A binder for this site on mycothiol acetyltransferase, from Xanthomonadales, faced a mixed chemical problem. It had to cover exposed nonpolar side chains, many of them small, while accommodating the charged residues and backbone polar groups of the loops between them. All structures and effects of sequence changes described here were computed, not measured.

The target sequence, possibly a single domain of the enzyme, was: MSVKVRIADLNDLDPVAVLFDEYRQFYAQKADAALARSFMKSRLAEGSSLVLVTETPEGEIVAFTQLYPLFDSVGAVPSFILYDLFVAKQARRQGVAKALMIEAVNEARRRGAGRLELQTARDNVAAQALYEGLGWLRDNDFFVYAIHP

The starting design, a helical minibinder of 93 residues, was: SLFDRLSPKNQQAIMQLAEKVREYRPKRRRLRESAAESKDGDDPAVEEARDELLDLAEDIAFDAQDIKADAIKQGDEDLKELVRRLLRGMMEQ

Here is the predicted structure of the unmutated complex.
């Protein structure tokens, strides 16, 4: 399948929102198309995230990834966290996730980021194999602490 | 047996995941062996094998996450544990 990876904008809202609703269900949330659309509309309209999509030659959006901007304070440079990655079932096993992640790294570089990071579950061996095979390195130097306000 | 307590639908999902893990292991071994034998870091056959393995890892990751989501919604700890065991098997010889 010949596909194109590109930056999404508000014209992509409807197909991206459908994929985001599926993504949320992928993580055991109830289907909620209105919430998914409202959330993604805010992200795209505000520019508060960087969204990349995969488009087929027929114009179908079949995958997306969402990066949230951060900063590396010590390095005084931008950074990103790759927070969401989803490939529609019909587009799987065709190199789509690889292409999305490679372009996410390229776009982060174009924006001057010194680091692109992600988190994955300790027992998600398949995702770990994918990321490591793409050249991502596991960081063993830091704990992630969380608190609920 | 954790498998025997699953619904028929969940048994089928686990069997399909297991089949993909069984496909993954020999392809991972072949890639490791081929990469060790290659004198050129850009061997097209090694690159094709690597891309195939990455595609399969992607497919397994998404299938496993679908099953985990169902397990959470159902409160099925046996299903979650079986998925965890299968994924650990991806790196076995």
């Amino acid at each position: 399948m010949s596909v194109k990876v590109r930056i999404a904008d508000l014209n992509d809202l409807d197909p991206v929102a459908v994929l985001f609703d599926e993504y949320r269900q992928f993580y055991a949330q109830k289907a909620d198309a209105a919430l998914a659309r409202s959330f993604m509309k805010s992200r795209l309209a505000e520019g508060s995230s960087l969204v990349l999509v995969t488009e087929t030659p027929e114009g179908e959006i079949v995958a997306f990834t969402q990066l949230y901007p951060l900063f590396d304070s010590v390095g005084a440079v931008p950074s990103f966290i790759l927070y969401d990655l989803f490939v529609a079932k019909q587009a799987r096993r065709q190199g789509v996730a690889k292409a999305l992640m490679i372009e996410a790294v390229n776009e982060a570089r174009r924006r001057g980021a010194g680091r692109l990071e992600l988190q994955t579950a300790r027992d998600n061996v398949a995702a770990q194999a994918l990321y490591e095979g793409l050249g991502w390195l596991r960081d063993n130097d830091f704990f992630v602490y969380a608190i609920h306000p | 047996s954790l498998f025997d307590r699953l619904s028929p639908k969940n048994q089928q999902a686990i069997m399909q995941l297991a089949e993909k893990v069984r496909e993954y292991r020999p392809k991972r071994r072949r890639l490791r062996e081929s990469a060790a034998e290659s004198k050129d870091g850009d061997d097209p056959a090694v690159e094709e094998a690597r891309d195939e393995l990455l595609d399969l890892a992607e497919d397994i990751a998404f299938d496993a996450q679908d099953i985990k989501a169902d397990a959470i919604k159902q409160g099925d700890e046996d299903l979650k544990e079986l998925v965890r065991r299968l994924l650990r098997g991806m790196m076995e010889q």

The binder's second helix ran from the target's L130 and K98, past the loop bearing R92 and R93, to F26 and A28. Its third helix met the target around D123 and V125, and its first approached R93. In each round, a script made replacements in the parent sequence, the best design up to that point.

## Round 1: position 87

The first replacement was L to Q at position 87, in the third helix, where leucine rested against the target's V125. In terms of predicted binding, this was an improvement over the parent sequence. Glutamine kept that contact, reached the target's N124 and hydrogen-bonded to the backbone of V125 and A126, although the binder's K68 lost its salt bridge to D123. The amide probably helped by satisfying backbone groups that leucine could not. Q87 was carried forward.

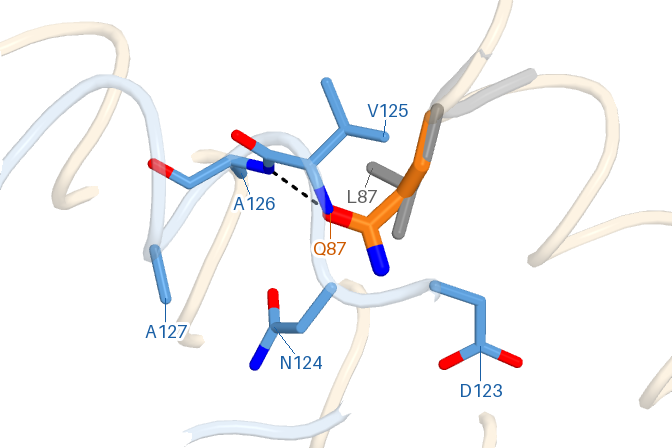
L to Q at position 87 beside target residues D123 to A127, with the old side chain gray, the new one orange and the target's residues blue, as in all the close-ups. In every panel, a dashed line is a polar contact in that particular model; the text follows the consensus of the predictions, so the two can differ.

## Round 2: position 55

D to N at position 55 altered a second-helix residue that lay against the target's R93 and hydrogen-bonded to the backbone of G95. Variant and parent were predicted to bind about equally. Asparagine kept both interactions, suggesting that shape and hydrogen bonding mattered here more than charge. The binder's E58 lost its hydrogen bond to the target's R93 backbone at no evident cost. The parent was retained.

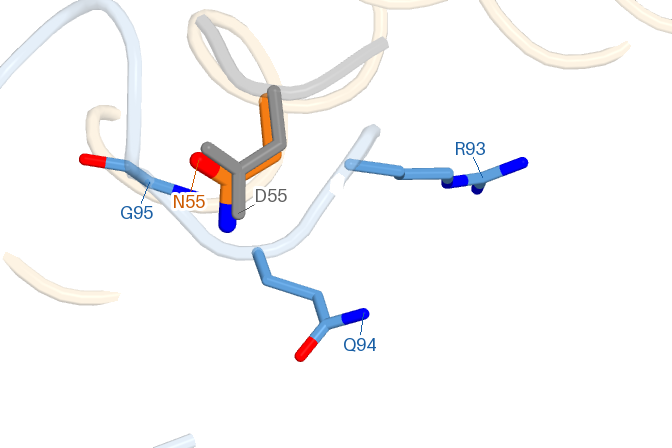
D to N at position 55, with target residues R93, Q94 and G95.

## Round 3: positions 58 and 60

E to N at position 58 came with I to E at position 60, both in the second helix. Besides its bond to the target's R93 backbone, E58 touched A97, while I60 met A126. Together the replacements pushed predicted binding sharply downward and were discarded. No reliable arrangement of the complex emerged. Shortening residue 58 or placing a charge against a nonpolar alanine could each have been responsible.

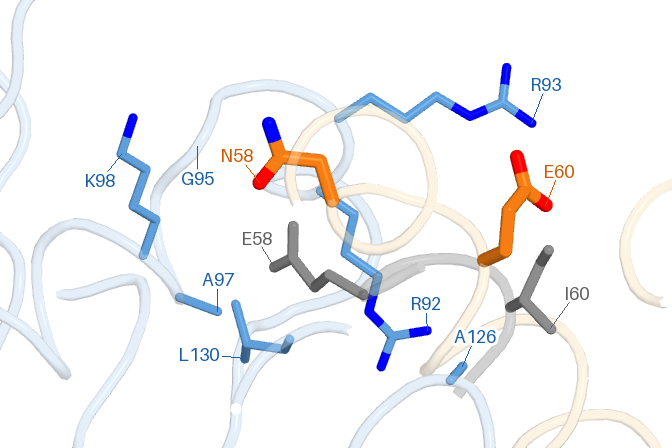
E to N at position 58 and I to E at position 60, with target residues including R93, A97 and A126.

## Round 4: positions 24 and 84

Y to V at position 24, in the first helix, accompanied R to Y at position 84, in the third. Y24 only grazed the target's A129, whereas R84 formed a salt bridge with D123. Introducing the pair greatly lowered predicted binding, and neither was kept. The binder could not be placed with confidence, leaving no contacts from which to apportion the loss.

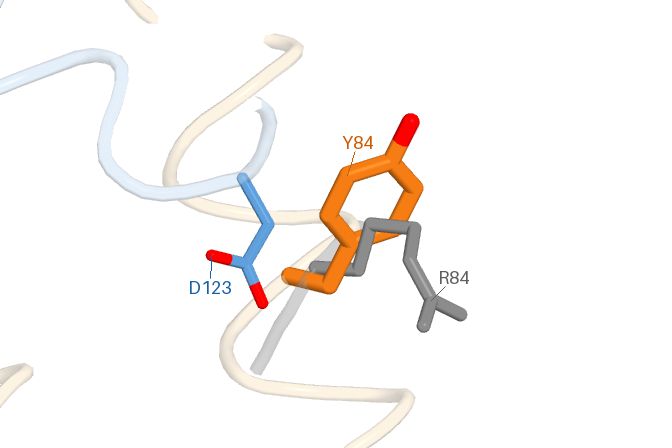
R to Y at position 84, with the target's D123.

## Round 5: position 84

R to E at position 84 reversed the charge paired with the target's D123. Predicted binding was essentially preserved. Glutamate still touched D123 despite their shared negative charge, while the binder's K68 regained its salt bridge to that residue and Q87 bonded to its backbone. These neighbors may have compensated, making the arginine dispensable. The parent stayed unchanged.

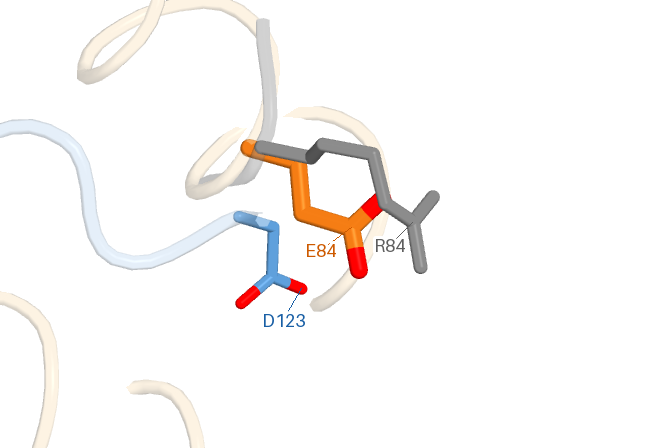
R to E at position 84, with the target's D123.

## Round 6: position 66

D to V at position 66 put a nonpolar group where a second-helix aspartate lay against the target's F26. Predicted affinity was practically unaltered, so D66 remained. Valine also touched F26, and the binder's D51, L54 and E58 added contacts with the target's K98, L134 and R92, respectively. Position 66 apparently gained little from greater hydrophobicity, even beside an aromatic ring.

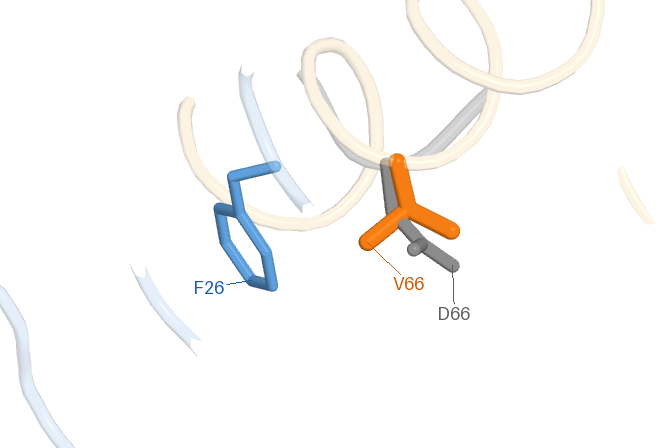
D to V at position 66, with the target's F26.

## Round 7: position 24

Y to E at position 24 replaced the tyrosine that brushed the target's A129. In terms of predicted binding, this was a long step backward, and it was rejected. Glutamate made no lasting contact, and the binder's A69, R84 and M90 lost interactions with the target's F26, D123 and V125, respectively. The tyrosine's own marginal contact could hardly explain this. Its ring may instead have supported the binder's fold, which would also fit round 4.

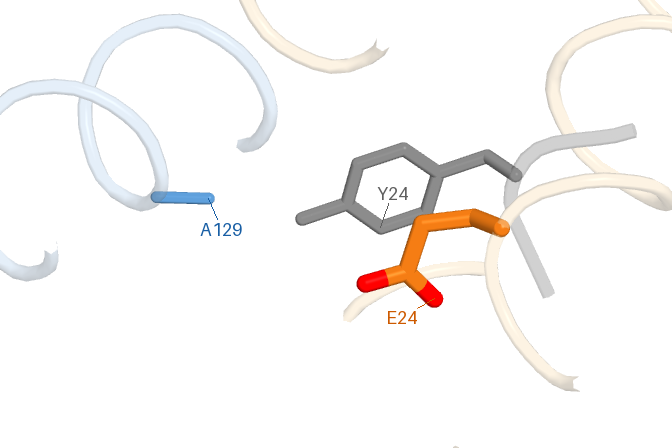
Y to E at position 24, with the target's A129.

## Round 8: position 87

Q to V at position 87 removed the amide that bonded to the backbone of the target's V125 and A126. Set against the parent, the variant was predicted to bind more weakly. Valine touched both residues but could form neither side-chain hydrogen bond, and several contacts elsewhere lapsed. As in round 1, a polar group seemed to suit this spot better than a hydrocarbon. Q87 stayed.

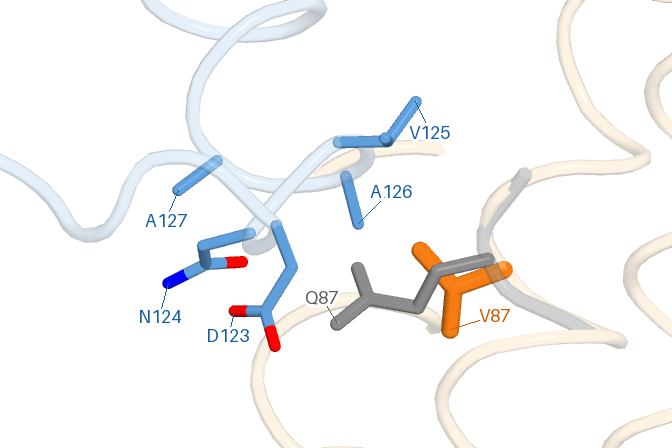
Q to V at position 87, with target residues D123 to A127.

## Round 9: positions 57 and 69

A to G at position 57 was combined with A to Y at position 69. These second-helix alanines touched the target's L130 and its F26 and A28, respectively. The combination drove predicted binding steeply downward and was dropped. Glycine lost L130 and only skimmed A126, while tyrosine kept A28 but lost F26. A missing methyl group, a more flexible helix or a crowded ring could each have spoiled the fit.

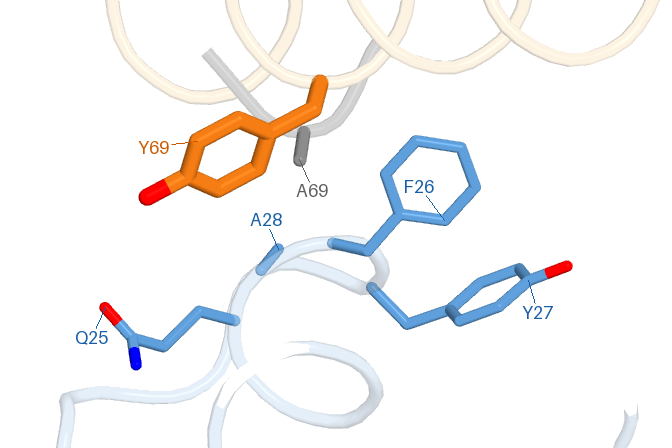
A to Y at position 69, with target residues Q25 to A28.

## Round 10: position 84

R to N at position 84 substituted a short, neutral side chain for the salt-bridge partner of the target's D123. Introducing it left predicted binding about intact. Asparagine hydrogen-bonded to D123, and the binder's K68 again supplied a salt bridge, though a few other contacts were lost. Position 84 thus appeared to accept polar residues of any charge. The parent was kept.

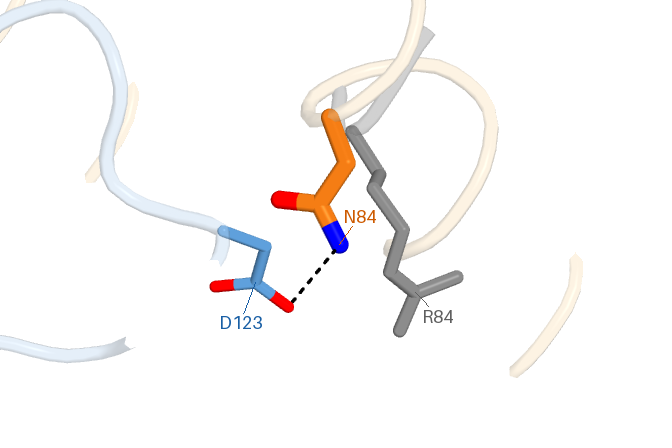
R to N at position 84, with the target's D123.

## Round 11: position 68

K to P at position 68 changed a second-helix residue that, in the parent, lay just within reach of the target's A121 and D123. Predicted binding was severely impaired, and the lysine was retained. Proline had no persistent partner, and the neighboring binder residue A69 lost the target's F26. Because proline lacks the backbone NH needed within a helix, it probably distorted the binder's main contact surface.

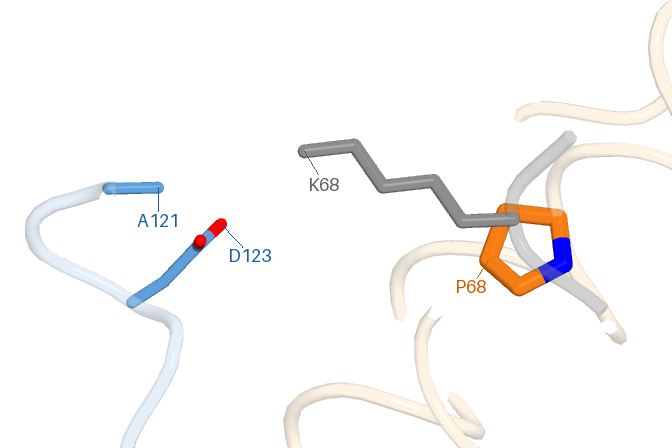
K to P at position 68, with target residues A121 and D123.

## Round 12: positions 58 and 87

E to R at position 58 was paired with Q to L at position 87. E58 had contacted the target's R93 and A97, and Q87 its N124, V125 and A126. Predicted affinity was badly compromised, with no dependable binding geometry, and the pair was rejected. Leucine merely restored the starting residue, so arginine probably added to the damage, perhaps through repulsion from the target's R92, R93 and K98.

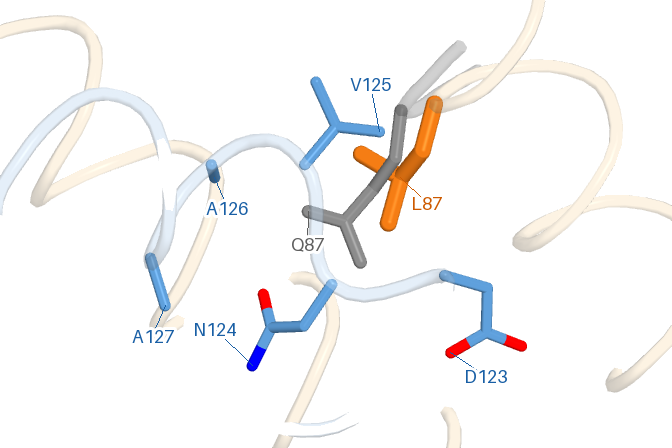
Q to L at position 87, with the variant laid onto the earlier design's pose beside target residues D123 to A127.

## Round 13: positions 15 and 35

M to L at position 15 and A to E at position 35 changed two first-helix residues that made no regular contact with the target. For predicted binding, this was neither a gain nor a loss. Both new side chains also stayed clear of the interface, which probably explained the indifference. Neither was carried forward.

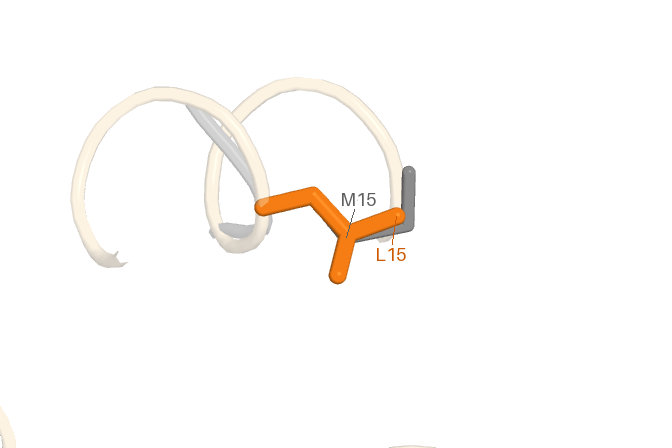
M to L at position 15, with no target residue near enough to be drawn.

## Round 14: positions 65 and 66

Q to I at position 65 came with D to S at position 66. Both original residues touched the target's F26, and Q65 also met Y27 and hydrogen-bonded to the F26 backbone. Variant and parent were expected to bind about the same, so the parent stood. The new side chains kept the surface contacts but not the hydrogen bond, suggesting that this bond, unlike those at position 87, was expendable.

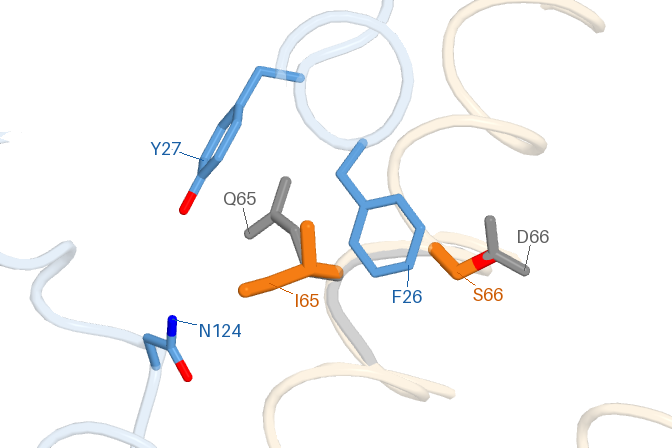
Q to I at position 65 and D to S at position 66, with target residues F26, Y27 and N124.

## Round 15: position 56

L to F at position 56 enlarged a second-helix side chain lying against the target's R93. This pushed predicted binding downward, and L56 was kept. Phenylalanine still touched R93, but the binder's E23 lost its salt bridge to that arginine and E58 lost its backbone hydrogen bond. The rigid ring may have disturbed how R93 sat between the first two helices.

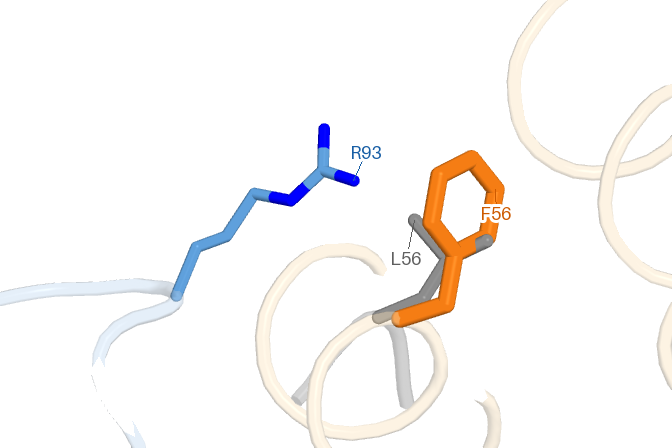
L to F at position 56, with the target's R93.

## Round 16: positions 56 and 58

L to H at position 56 accompanied E to M at position 58. Both original residues contacted the target's R93, and E58 also touched A97. Introducing the two lowered predicted binding greatly, and both were discarded. Histidine scarcely reached R93, while methionine met A97 and L130. The binder's E52 replaced E23 as the salt-bridge partner of R93, and F62 lost the target's F86. Either replacement might have unsettled the fit around this loop.

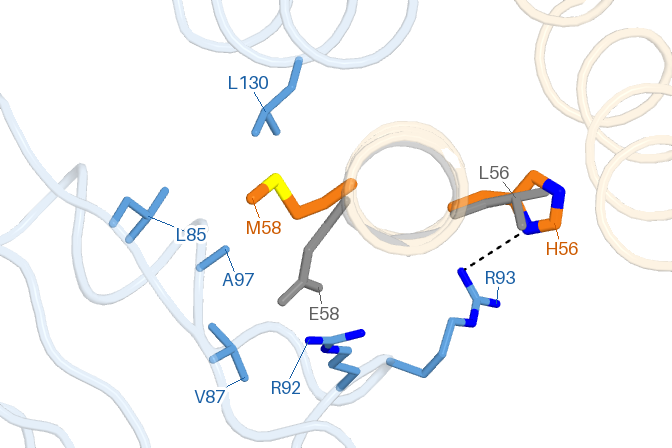
L to H at position 56 and E to M at position 58, with target residues including R92, R93, A97 and L130.

## Round 17: positions 54 and 58

L to F at position 54, where second-helix leucine touched the target's L130 and G133, was combined with E to M at position 58, beside R93 and A97. Predicted binding was heavily impaired, so the parent remained. Phenylalanine reached the target's A97, K98, L130 and L134, and methionine kept A97. However, the binder's I60 and A61 lost A126, and A61 also lost A127. Added bulk may have levered the helix away, though losing glutamate could also have been responsible.

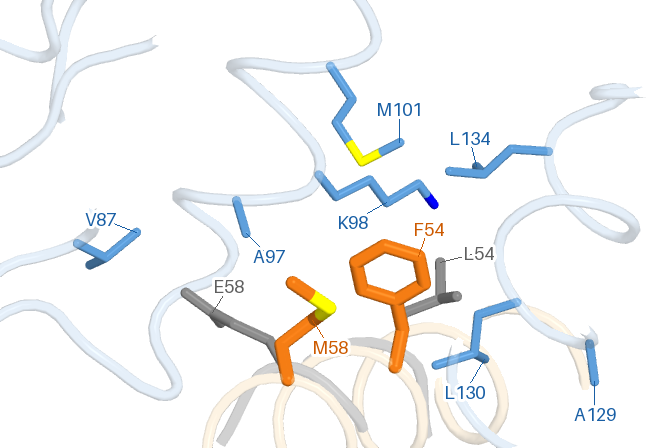
L to F at position 54 and E to M at position 58, with target residues including A97, K98, L130 and L134.

## Round 18: positions 61 and 65

A to M at position 61 was paired with Q to G at position 65. In the second helix, A61 touched the target's A126 and A127, while Q65 met F26 and Y27. Predicted affinity was improved, and both replacements were carried forward. Methionine kept the alanine's contacts and extended to L130, whereas glycine retained only a glancing contact with F26. The flexible methionine may have filled nonpolar space, with glycine making room one turn away, but neither was tested alone.

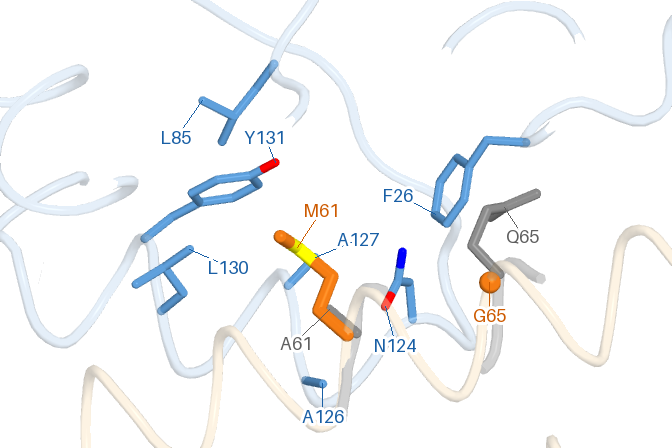
A to M at position 61 and Q to G at position 65, with target residues including F26, A126, A127 and L130.

## The resulting design

The best design carried Q87, M61 and G65. It had a confidently modelled interface and was predicted to bind far better than the starting design.

Its sequence was: SLFDRLSPKNQQAIMQLAEKVREYRPKRRRLRESAAESKDGDDPAVEEARDELLDLAEDIMFDAGDIKADAIKQGDEDLKELVRRLQRGMMEQ

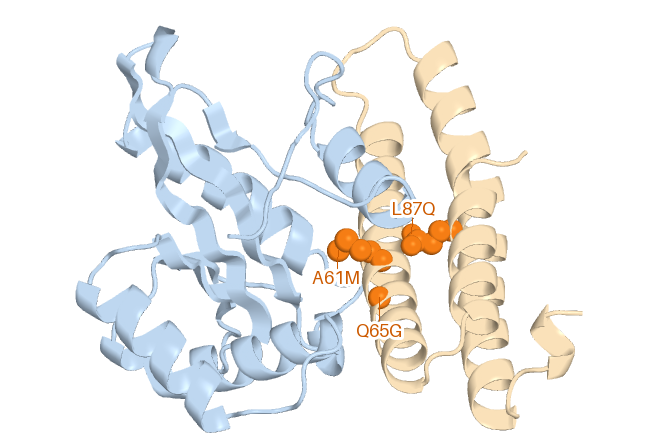
The whole final complex, with the target pale blue, the binder pale orange and the side chains that differ from the start as orange spheres.

The predictions favored a largely nonpolar second-helix face, with binder residues L54, A57, I60 and M61 covering the target's surface from A126 to L134. The binder's F62 met the target's F26, F86, V87 and R92, and A69 lay against F26 and A28. In the third helix, M90 and M91 covered the target's V125. F62, M90 and M91 were never varied, so their importance rested on contacts alone. The clearest polar preference was for glutamine at position 87, able to hydrogen-bond to the target's backbone at V125 and A126.

Binder acids E23, D51, D59 and D66 complemented the target's R92, R93 and K98. The predictions also favored keeping E58, since every variant lacking it fared far worse, although each carried a second replacement. Positions 55, 65, 66 and 84 tolerated the alternatives seen in rounds 2, 5, 6, 10 and 14. The changes to avoid were proline within the second helix, loss of the aromatic Y24, a ring at position 56 and a purely nonpolar residue at position 87. Large rings at positions 54 and 69 also warranted caution, on the weaker evidence of paired replacements.